# Side-chain changes in a nanobody designed against a Hyphomonadaceae thioesterase family protein

An arginine on a loop of the target, a thioesterase family protein from Hyphomonadaceae, was the most distinctive residue of the modelled site, where it met aspartates from two separate loops of the starting nanobody. The structures and outcomes described here were all predicted by computation, and none was checked in the laboratory.

Target sequence: MTTITIPPAFNGPPGSGNGGYSAGLLAAHLDGPHTIRINAPIPLNRPLAMRREDGITTLHDGDAVIMTARPEAPSIAPRPAPSFEAAKDASEHPRPFGAGEQSVCFVCGRNRAEGEGLRIFCGQLDDGETAATVWTPHETFGGEDGLVRPEILWSALDCPGGFSLPDVDRALLGEMNAEILERPPVGEPLIIQAWRTGGKGRKHFAGTALYRPDGTLLAHADTVWFAVDTEQFEANA

Starting nanobody: EVQLVESGGGLVQAGGSLRLSCVASGITFDDSSMAWYRQPPGNERDWVATIDDRGTVYADSVKGRFTVSRDNAKNTLYLQMNSLEPEDTATYYCWDFASMIWGQGTLVTVSS

In silico complex, binder last:
Amino acid sequence: MTTITIPPAFNGPPGSGNGGYSAGLLAAHLDGPHTIRINAPIPLNRPLAMRREDGITTLHDGDAVIMTARPEAPSIAPRPAPSFEAAKDASEHPRPFGAGEQSVCFVCGRNRAEGEGLRIFCGQLDDGETAATVWTPHETFGGEDGLVRPEILWSALDCPGGFSLPDVDRALLGEMNAEILERPPVGEPLIIQAWRTGGKGRKHFAGTALYRPDGTLLAHADTVWFAVDTEQFEANA
Amino acid sequence: EVQLVESGGGLVQAGGSLRLSCVASGITFDDSSMAWYRQPPGNERDWVATIDDRGTVYADSVKGRFTVSRDNAKNTLYLQMNSLEPEDTATYYCWDFASMIWGQGTLVTVSS
Repeated sequence: MTTITIPPAFNGPPGSGNGGYSAGLLAAHLDGPHTIRINAPIPLNRPLAMRREDGITTLHDGDAVIMTARPEAPSIAPRPAPSFEAAKDASEHPRPFGAGEQSVCFVCGRNRAEGEGLRIFCGQLDDGETAATVWTPHETFGGEDGLVRPEILWSALDCPGGFSLPDVDRALLGEMNAEILERPPVGEPLIIQAWRTGGKGRKHFAGTALYRPDGTLLAHADTVWFAVDTEQFEANA
Repeated sequence: EVQLVESGGGLVQAGGSLRLSCVASGITFDDSSMAWYRQPPGNERDWVATIDDRGTVYADSVKGRFTVSRDNAKNTLYLQMNSLEPEDTATYYCWDFASMIWGQGTLVTVSS
């Protein structure tokens, strides 16, 4: 029986697994692109059982179906990369997203050390809508081949989608589908771009993509987000 | 401001049925994910089902017996429970993913 355990260091919200990281670990066991739906908060430090039935793969915590993976190509066409300089300029003025200075999210947490967290913080391009940043993957995120691990690429394509949501300071990932075209080496700067493609109510859709500085597309994803009411969250905290 | 209130719990004989409701105030339901959980006496909260506009996913132990539905016009989430068994005894909670809040719970007791 194949199991997946999400180590505590790869969290999203405190006490729960990072959506992109966890989906990326599951995707490593799958052939071809899949849409991965997050049905419940992702347990940390606990073996999650993988099951396959009728072309659908599910990840279980006992009776609970934590994630469901369905074969499906991503639907959002990746955009051309911004220039490296535009992405770098955006990275110097990151917009607020997440839990601020106390955030411990593996991907966008400000309270994580370099090499421990990804420390990906997006700002806006000149269109005032598109999120972008530059990111140099630390060597701790590489595999034995010196290339960024697939689940780390899924992680890097997660939170930037949230940064692209206008007037949304906090959101939870509900669904993700990433396609990795080429794994880049650690230690080299990359461009990340994210853009909202639609939404209704509290549900938002965003595309994310990763590029070399010359604009070569390396990976891209569809992401689905649920915007959190910041005032209500603070009142209940 | 935002509140979720569960109702419809009670004492029922094994093999019986109950319908639980979760009414929201301070928000308007949409296509965002919502869930049912249950907490058996002396145990941790267990996931029961998650619904959104793409369908409902159920825990293995309740598939075929429980059905989740949602009426966005009434801001109400439902859990129809059929063929109840003593192991279904628990306090049932609804959860709204977007607001990250729990309801107060409603107790279901299934006697043999």

Residues were numbered sequentially along each chain, without an antibody numbering scheme. The arginine, target Arg202, paired with binder Asp30 and Asp96 in the first and third complementarity-determining regions (CDR1 and CDR3), while CDR2 lay across target Arg37, Asn39 and Val65. A script chose the changes, applying each step to the best design so far.

## p.Val57Asp

The first step placed aspartate at binder Val57, a CDR2 residue that rested against target Asn39 and Val65. Predicted binding was greatly reduced. Asp57 only grazed Val65, and binder Thr50 lost its hold on Asn39. A carboxylate was probably ill suited to this partly nonpolar surface, where it would shed water without gaining a partner.

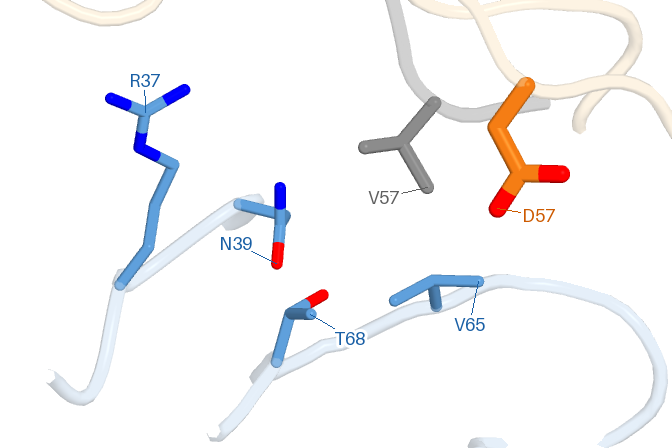
The p.Val57Asp change, with the old side chain in gray, the new one in orange, and target Arg37, Asn39, Val65 and Thr68 in blue. In every panel, a dashed line is a polar contact in that particular model; the discussion ignores those that don't recur across predictions.

## p.Asp96Gln

Binder Asp96, which formed a salt bridge with target Arg202, became glutamine. The variant ranked lower than the starting design. The pose shifted, and Gln96 scarcely reached the arginine, suggesting that a neutral amide could not substitute for the charge pair.

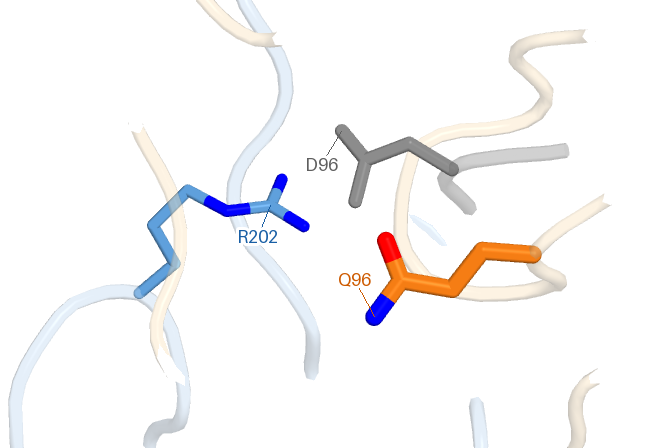
The p.Asp96Gln change beside target Arg202.

## p.Tyr58Met

Methionine replaced binder Tyr58, a CDR2 residue in marginal contact with target Val65. The calculation disfavored this change. Met58 was equally peripheral, and a backbone hydrogen bond between binder Asp60 and target Asp63 disappeared. The contacts at position 58 itself did not explain the result.

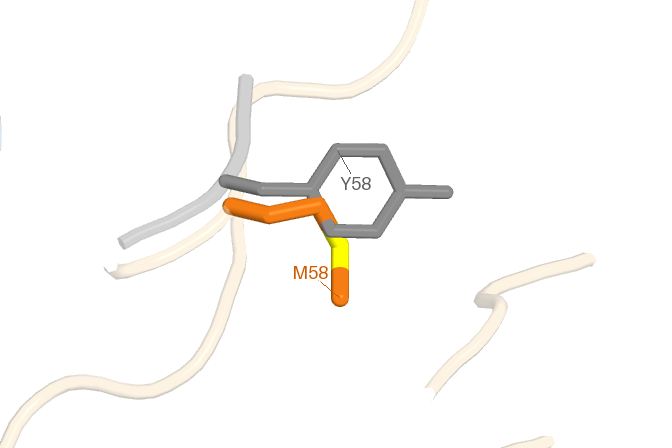
A close view of p.Tyr58Met.

## p.Met100Gln

In CDR3, binder Met100 lay against target Leu172, Val228 and Phe233 and was exchanged for glutamine. Predicted binding was improved, and the change was carried forward. Gln100 still touched Leu172 and Phe233, though not Val228, while binder Ser32 gained a hydrogen bond to target Arg202. Glutamine may have preserved enough packing while tolerating solvent better, but the benefit could also have been indirect.

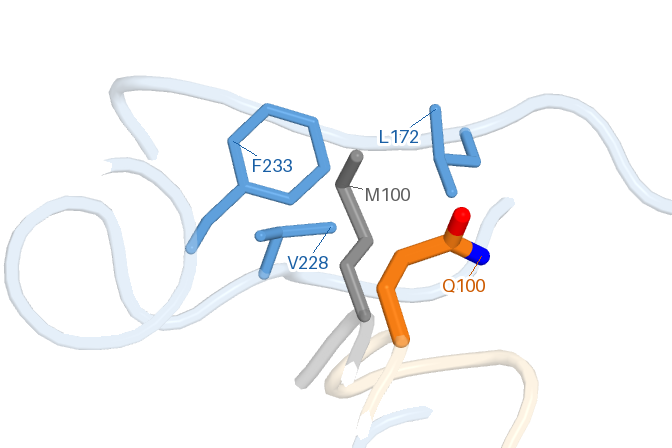
The p.Met100Gln change among target Leu172, Val228 and Phe233.

## p.Thr50Ile/p.Gly55Ala

Two CDR2 residues changed together, Thr50 to isoleucine and Gly55 to alanine. Thr50 had touched target Asn39 and hydrogen-bonded to its backbone, and the backbone of Gly55 had bonded to target Arg37. The pair came out far behind in the prediction, and the nanobody could not be placed reliably. Removal of the hydroxyl or restriction of the glycine backbone might have been responsible, but the two were not separated.

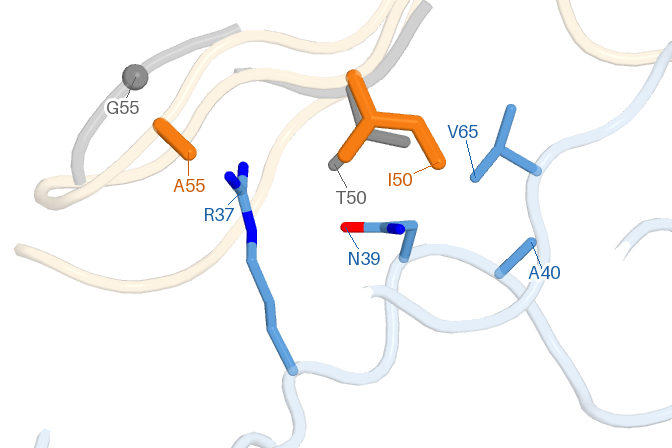
The p.Thr50Ile/p.Gly55Ala variant laid onto the earlier design's pose, with target Arg37, Asn39, Ala40 and Val65.

## p.Val57Trp

Binder Val57, by now resting only on target Val65, was replaced with tryptophan. This variant ranked higher and became the best design so far. The indole spanned target Thr58, Val65 and Thr68, and its broad, largely nonpolar face probably covered these strand residues better than valine or aspartate could. The pose also shifted, with binder Ser33 taking over from Thr50 in hydrogen bonding to target Asn39.

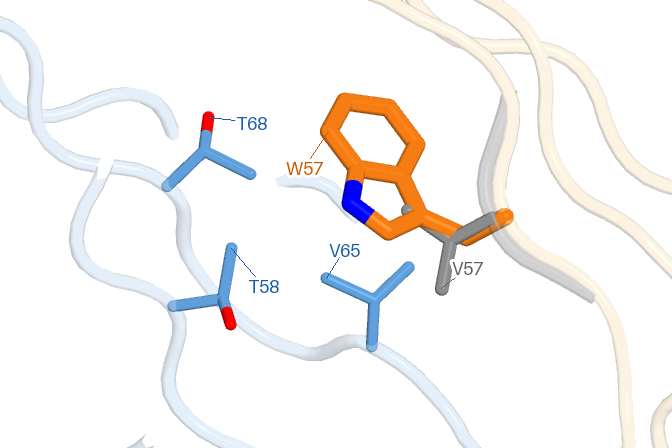
The p.Val57Trp change, with the old binder laid onto the new pose, beside target Thr58, Val65 and Thr68.

## p.Thr28Val/p.Ser33Lys

In CDR1, valine replaced Thr28, which brushed target Arg202, and lysine replaced Ser33, which bonded to both the side chain and backbone of target Asn39. The combination was strongly disfavored by the calculation, and no dependable pose emerged. A long cation near target Arg37 was a plausible cause, although a contribution from Val28 could not be excluded.

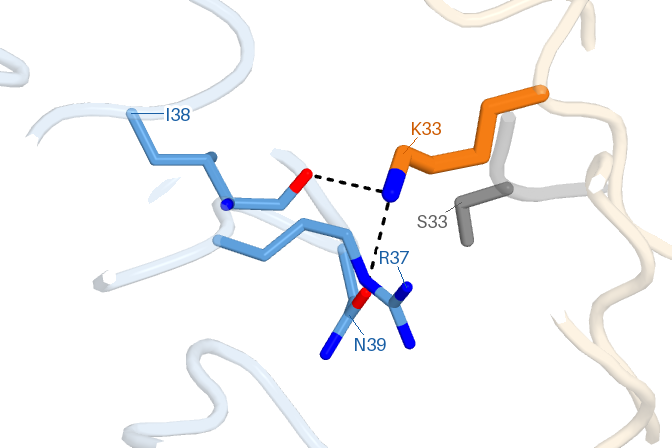
The p.Ser33Lys change near target Arg37, Ile38 and Asn39.

## p.Asp53Glu

Binder Asp53 in CDR2, then paired with target Arg37, was lengthened to glutamate. Predicted binding was reduced. Glu53 kept the salt bridge but approached target Glu175, and binder Ser33 lost its contacts with target Asn39. The extra methylene may have carried the negative charge into a repulsive position.

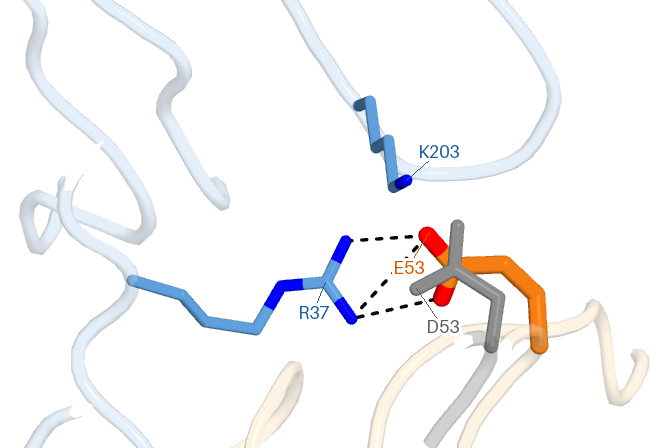
The p.Asp53Glu change with target Arg37 and Lys203.

## p.Phe97Arg

Arginine was introduced at binder Phe97, whose ring projected from CDR3 among target Ile38, Asn39, Ala40, Gly174 and Phe226. The design came out behind in the prediction. Arg97 hydrogen-bonded to the backbones of Ile38 and Gly174 but lay near target Arg37, and binder Ser33 again parted from Asn39. Charge repulsion and loss of the ring probably outweighed the new bonds.

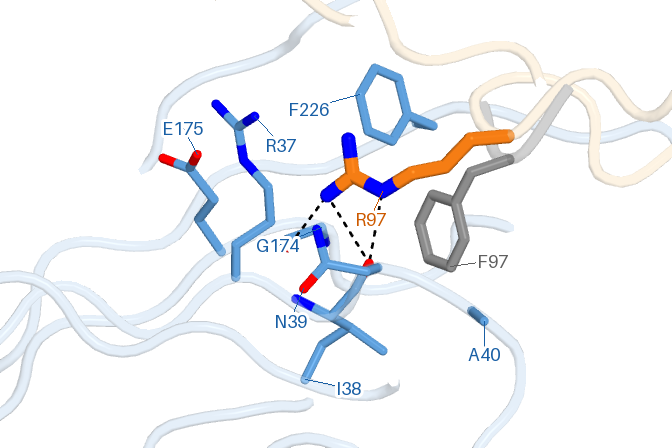
The p.Phe97Arg change amid target Arg37, Ile38, Asn39, Ala40, Gly174, Glu175 and Phe226.

## p.Ser32Lys

Binder Ser32, a CDR1 residue lying against target Phe226, became lysine. The variant ranked far lower. Lys32 found no stable partner, and binder Asp30 and Asp96 both lost their salt bridges to target Arg202. A bulky positive side chain apparently disrupted the acidic arrangement around that arginine.

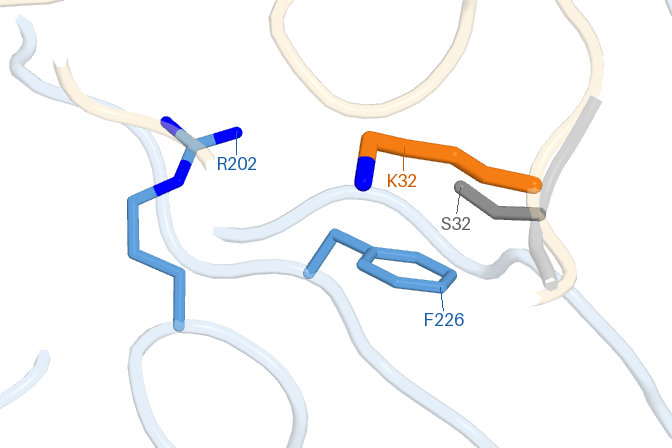
The p.Ser32Lys change beside target Arg202 and Phe226.

## p.Arg54Asn/p.Phe97Tyr

This step put asparagine at binder Arg54 and tyrosine at binder Phe97. Arg54, in CDR2, had hydrogen-bonded to target Thr35 and Thr68 while pressing against the like-charged Arg37 and Arg70. Phe97 had occupied its site between target Ile38, Asn39, Ala40, Gly174 and Phe226. The calculation favored the pair, and both changes were retained.

Asn54 bonded to target Thr68 and Arg70, while Tyr97 kept most of the ring contacts and added a hydrogen bond to the backbone of target Leu173. Relief of repulsion and the added hydroxyl were both plausible benefits, but neither change was tested alone.

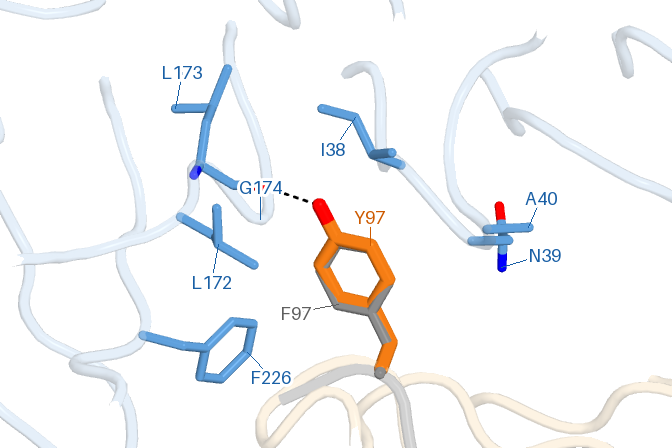
The p.Phe97Tyr change with target Ile38, Asn39, Ala40, Leu172, Leu173, Gly174 and Phe226.

## p.Tyr97Ile

Isoleucine next replaced binder Tyr97, which reached from target Ile38, Asn39 and Ala40 to Leu173 and Phe226. Predicted binding was sharply reduced. Ile97 touched only Asn39 and Ala40, and binder Ser32 lost its hydrogen bond to target Arg202. The branched side chain seemed too short to span the site.

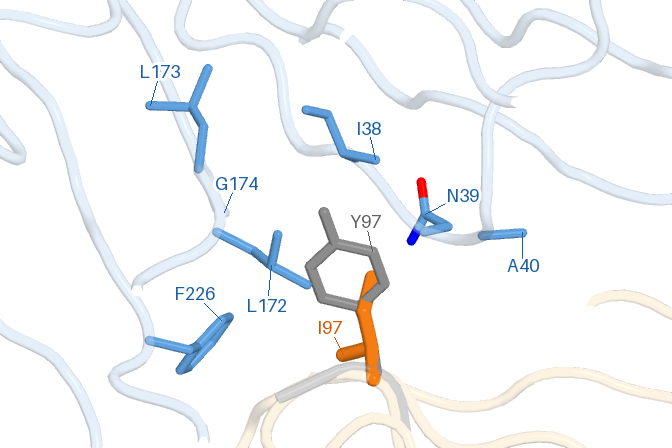
The p.Tyr97Ile change among target Ile38, Asn39, Ala40, Leu173 and Phe226.

## p.Ser32Thr/p.Ser33Trp

Binder Ser32, then contacting target Arg202 and Phe226, became threonine, and Ser33, bonded to target Asn39, became tryptophan. The result ranked lower than the best design so far. Trp33 made broad contact with target Arg37, Asn39, Gly174 and Phe226 and bonded to the Ile38 backbone. However, Thr32 only skimmed the serine's former partners, and binder Asp30, Asn54 and Trp57 each lost an interaction. Accommodating the larger pair may have loosened the surrounding interface.

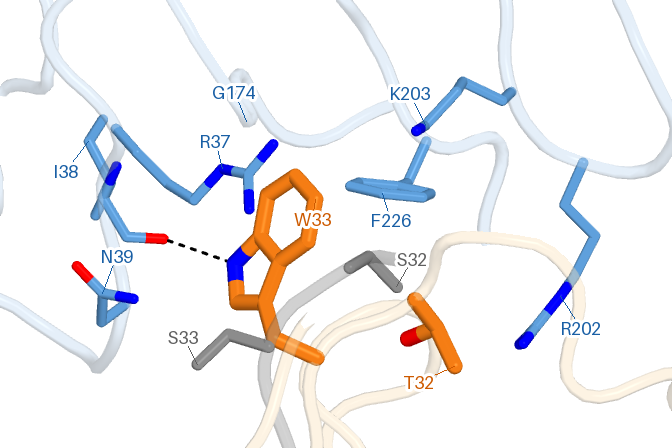
The p.Ser32Thr/p.Ser33Trp changes with target Arg37, Ile38, Asn39, Gly174, Arg202 and Phe226.

## p.Ser32Asp/p.Ser33Tyr

The same serines, hydrogen-bonded to target Arg202 and Asn39, were changed to aspartate and tyrosine, respectively. This design fell far behind in the prediction. Asp32 formed a salt bridge with Arg202, and Tyr33 bonded to target Arg37, Gly174 and Glu175, but the links from binder Asp30 to Arg202 and from binder Asn54 to target Thr68 were lost. The new interactions may have displaced better ones, though neither change could be blamed individually.

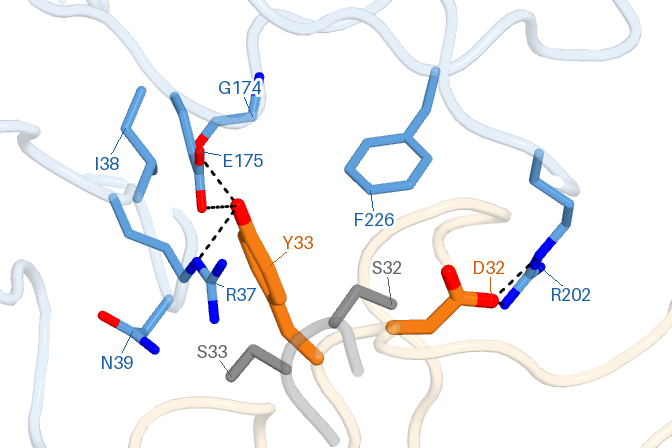
The p.Ser32Asp/p.Ser33Tyr changes near target Arg37, Asn39, Gly174, Glu175, Arg202 and Phe226.

## p.Tyr97Leu

Leucine took the place of binder Tyr97, removing the ring that met target Ile38, Asn39, Ala40 and Phe226 along with the bond to Leu173. The calculation heavily disfavored it. Leu97 retained only the Asn39 contact. As with isoleucine, hydrophobicity appeared insufficient without the reach and flat shape of the ring.

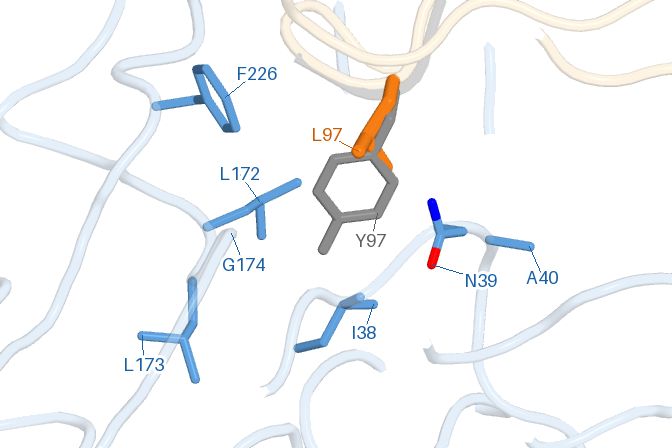
The p.Tyr97Leu change amid target Ile38, Asn39, Ala40, Leu173 and Phe226.

## p.Thr28Ile/p.Ser99Thr

Binder Thr28 in CDR1 became isoleucine, and Ser99 in CDR3 became threonine. Both had made glancing contact with target Arg202, and Ser99 also with Val228. Predicted binding was essentially unchanged, and the pair was not kept. Both new residues stayed at the fringe of Arg202, consistent with a minor role in the interface.

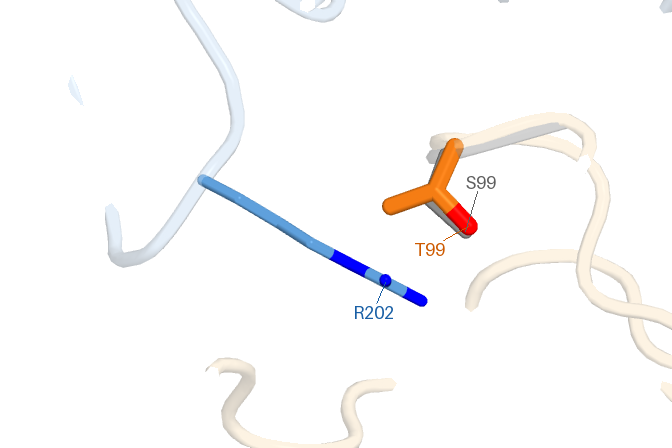
The p.Ser99Thr change beside target Arg202.

## The resulting design and the preferences of the site

The best design overall carried p.Arg54Asn/p.Val57Trp/p.Phe97Tyr/p.Met100Gln. It ranked far higher than the starting nanobody, and its interface was predicted with confidence.

Final sequence: EVQLVESGGGLVQAGGSLRLSCVASGITFDDSSMAWYRQPPGNERDWVATIDDNGTWYADSVKGRFTVSRDNAKNTLYLQMNSLEPEDTATYYCWDYASQIWGQGTLVTVSS

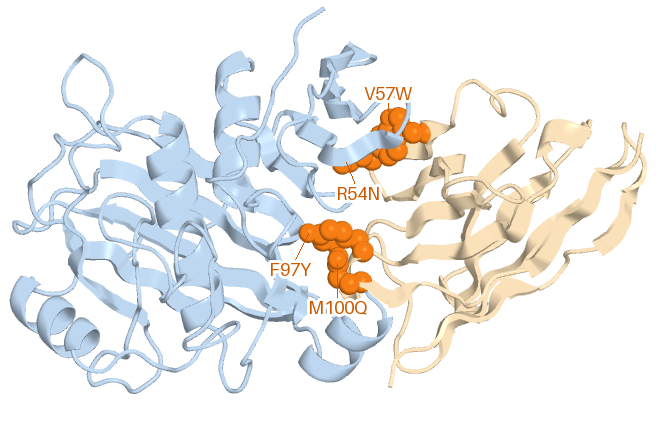
The whole final complex, with the target in pale blue, the binder in pale orange and the side chains that differ from the start as orange spheres.

The predictions favored a binder with two aromatic anchors: tryptophan at position 57, across target Thr58, Val65 and Thr68, and a ring at position 97, where tyrosine reached from target Asn39 to Phe226 and the Leu173 backbone. Around them, the preferred design met the target's basic residues with aspartates, at binder positions 30 and 96 for Arg202, 31 for Lys203, and 52 and 53 for Arg37. Neutral amides suited position 100 and, at least alongside Tyr97, position 54. Small serines at 32 and 33 were preferred to every larger alternative tried, although position 33 was never changed alone.

The calculations disfavored positive charge at binder position 32 or 97, an aliphatic residue at 97, aspartate at 57, a longer acid at 53, methionine at 58 and loss of the charge at 96, as well as the joint replacement of Thr50 and Gly55. They gave no advantage to designs that gained contacts while giving up a salt bridge to target Arg202.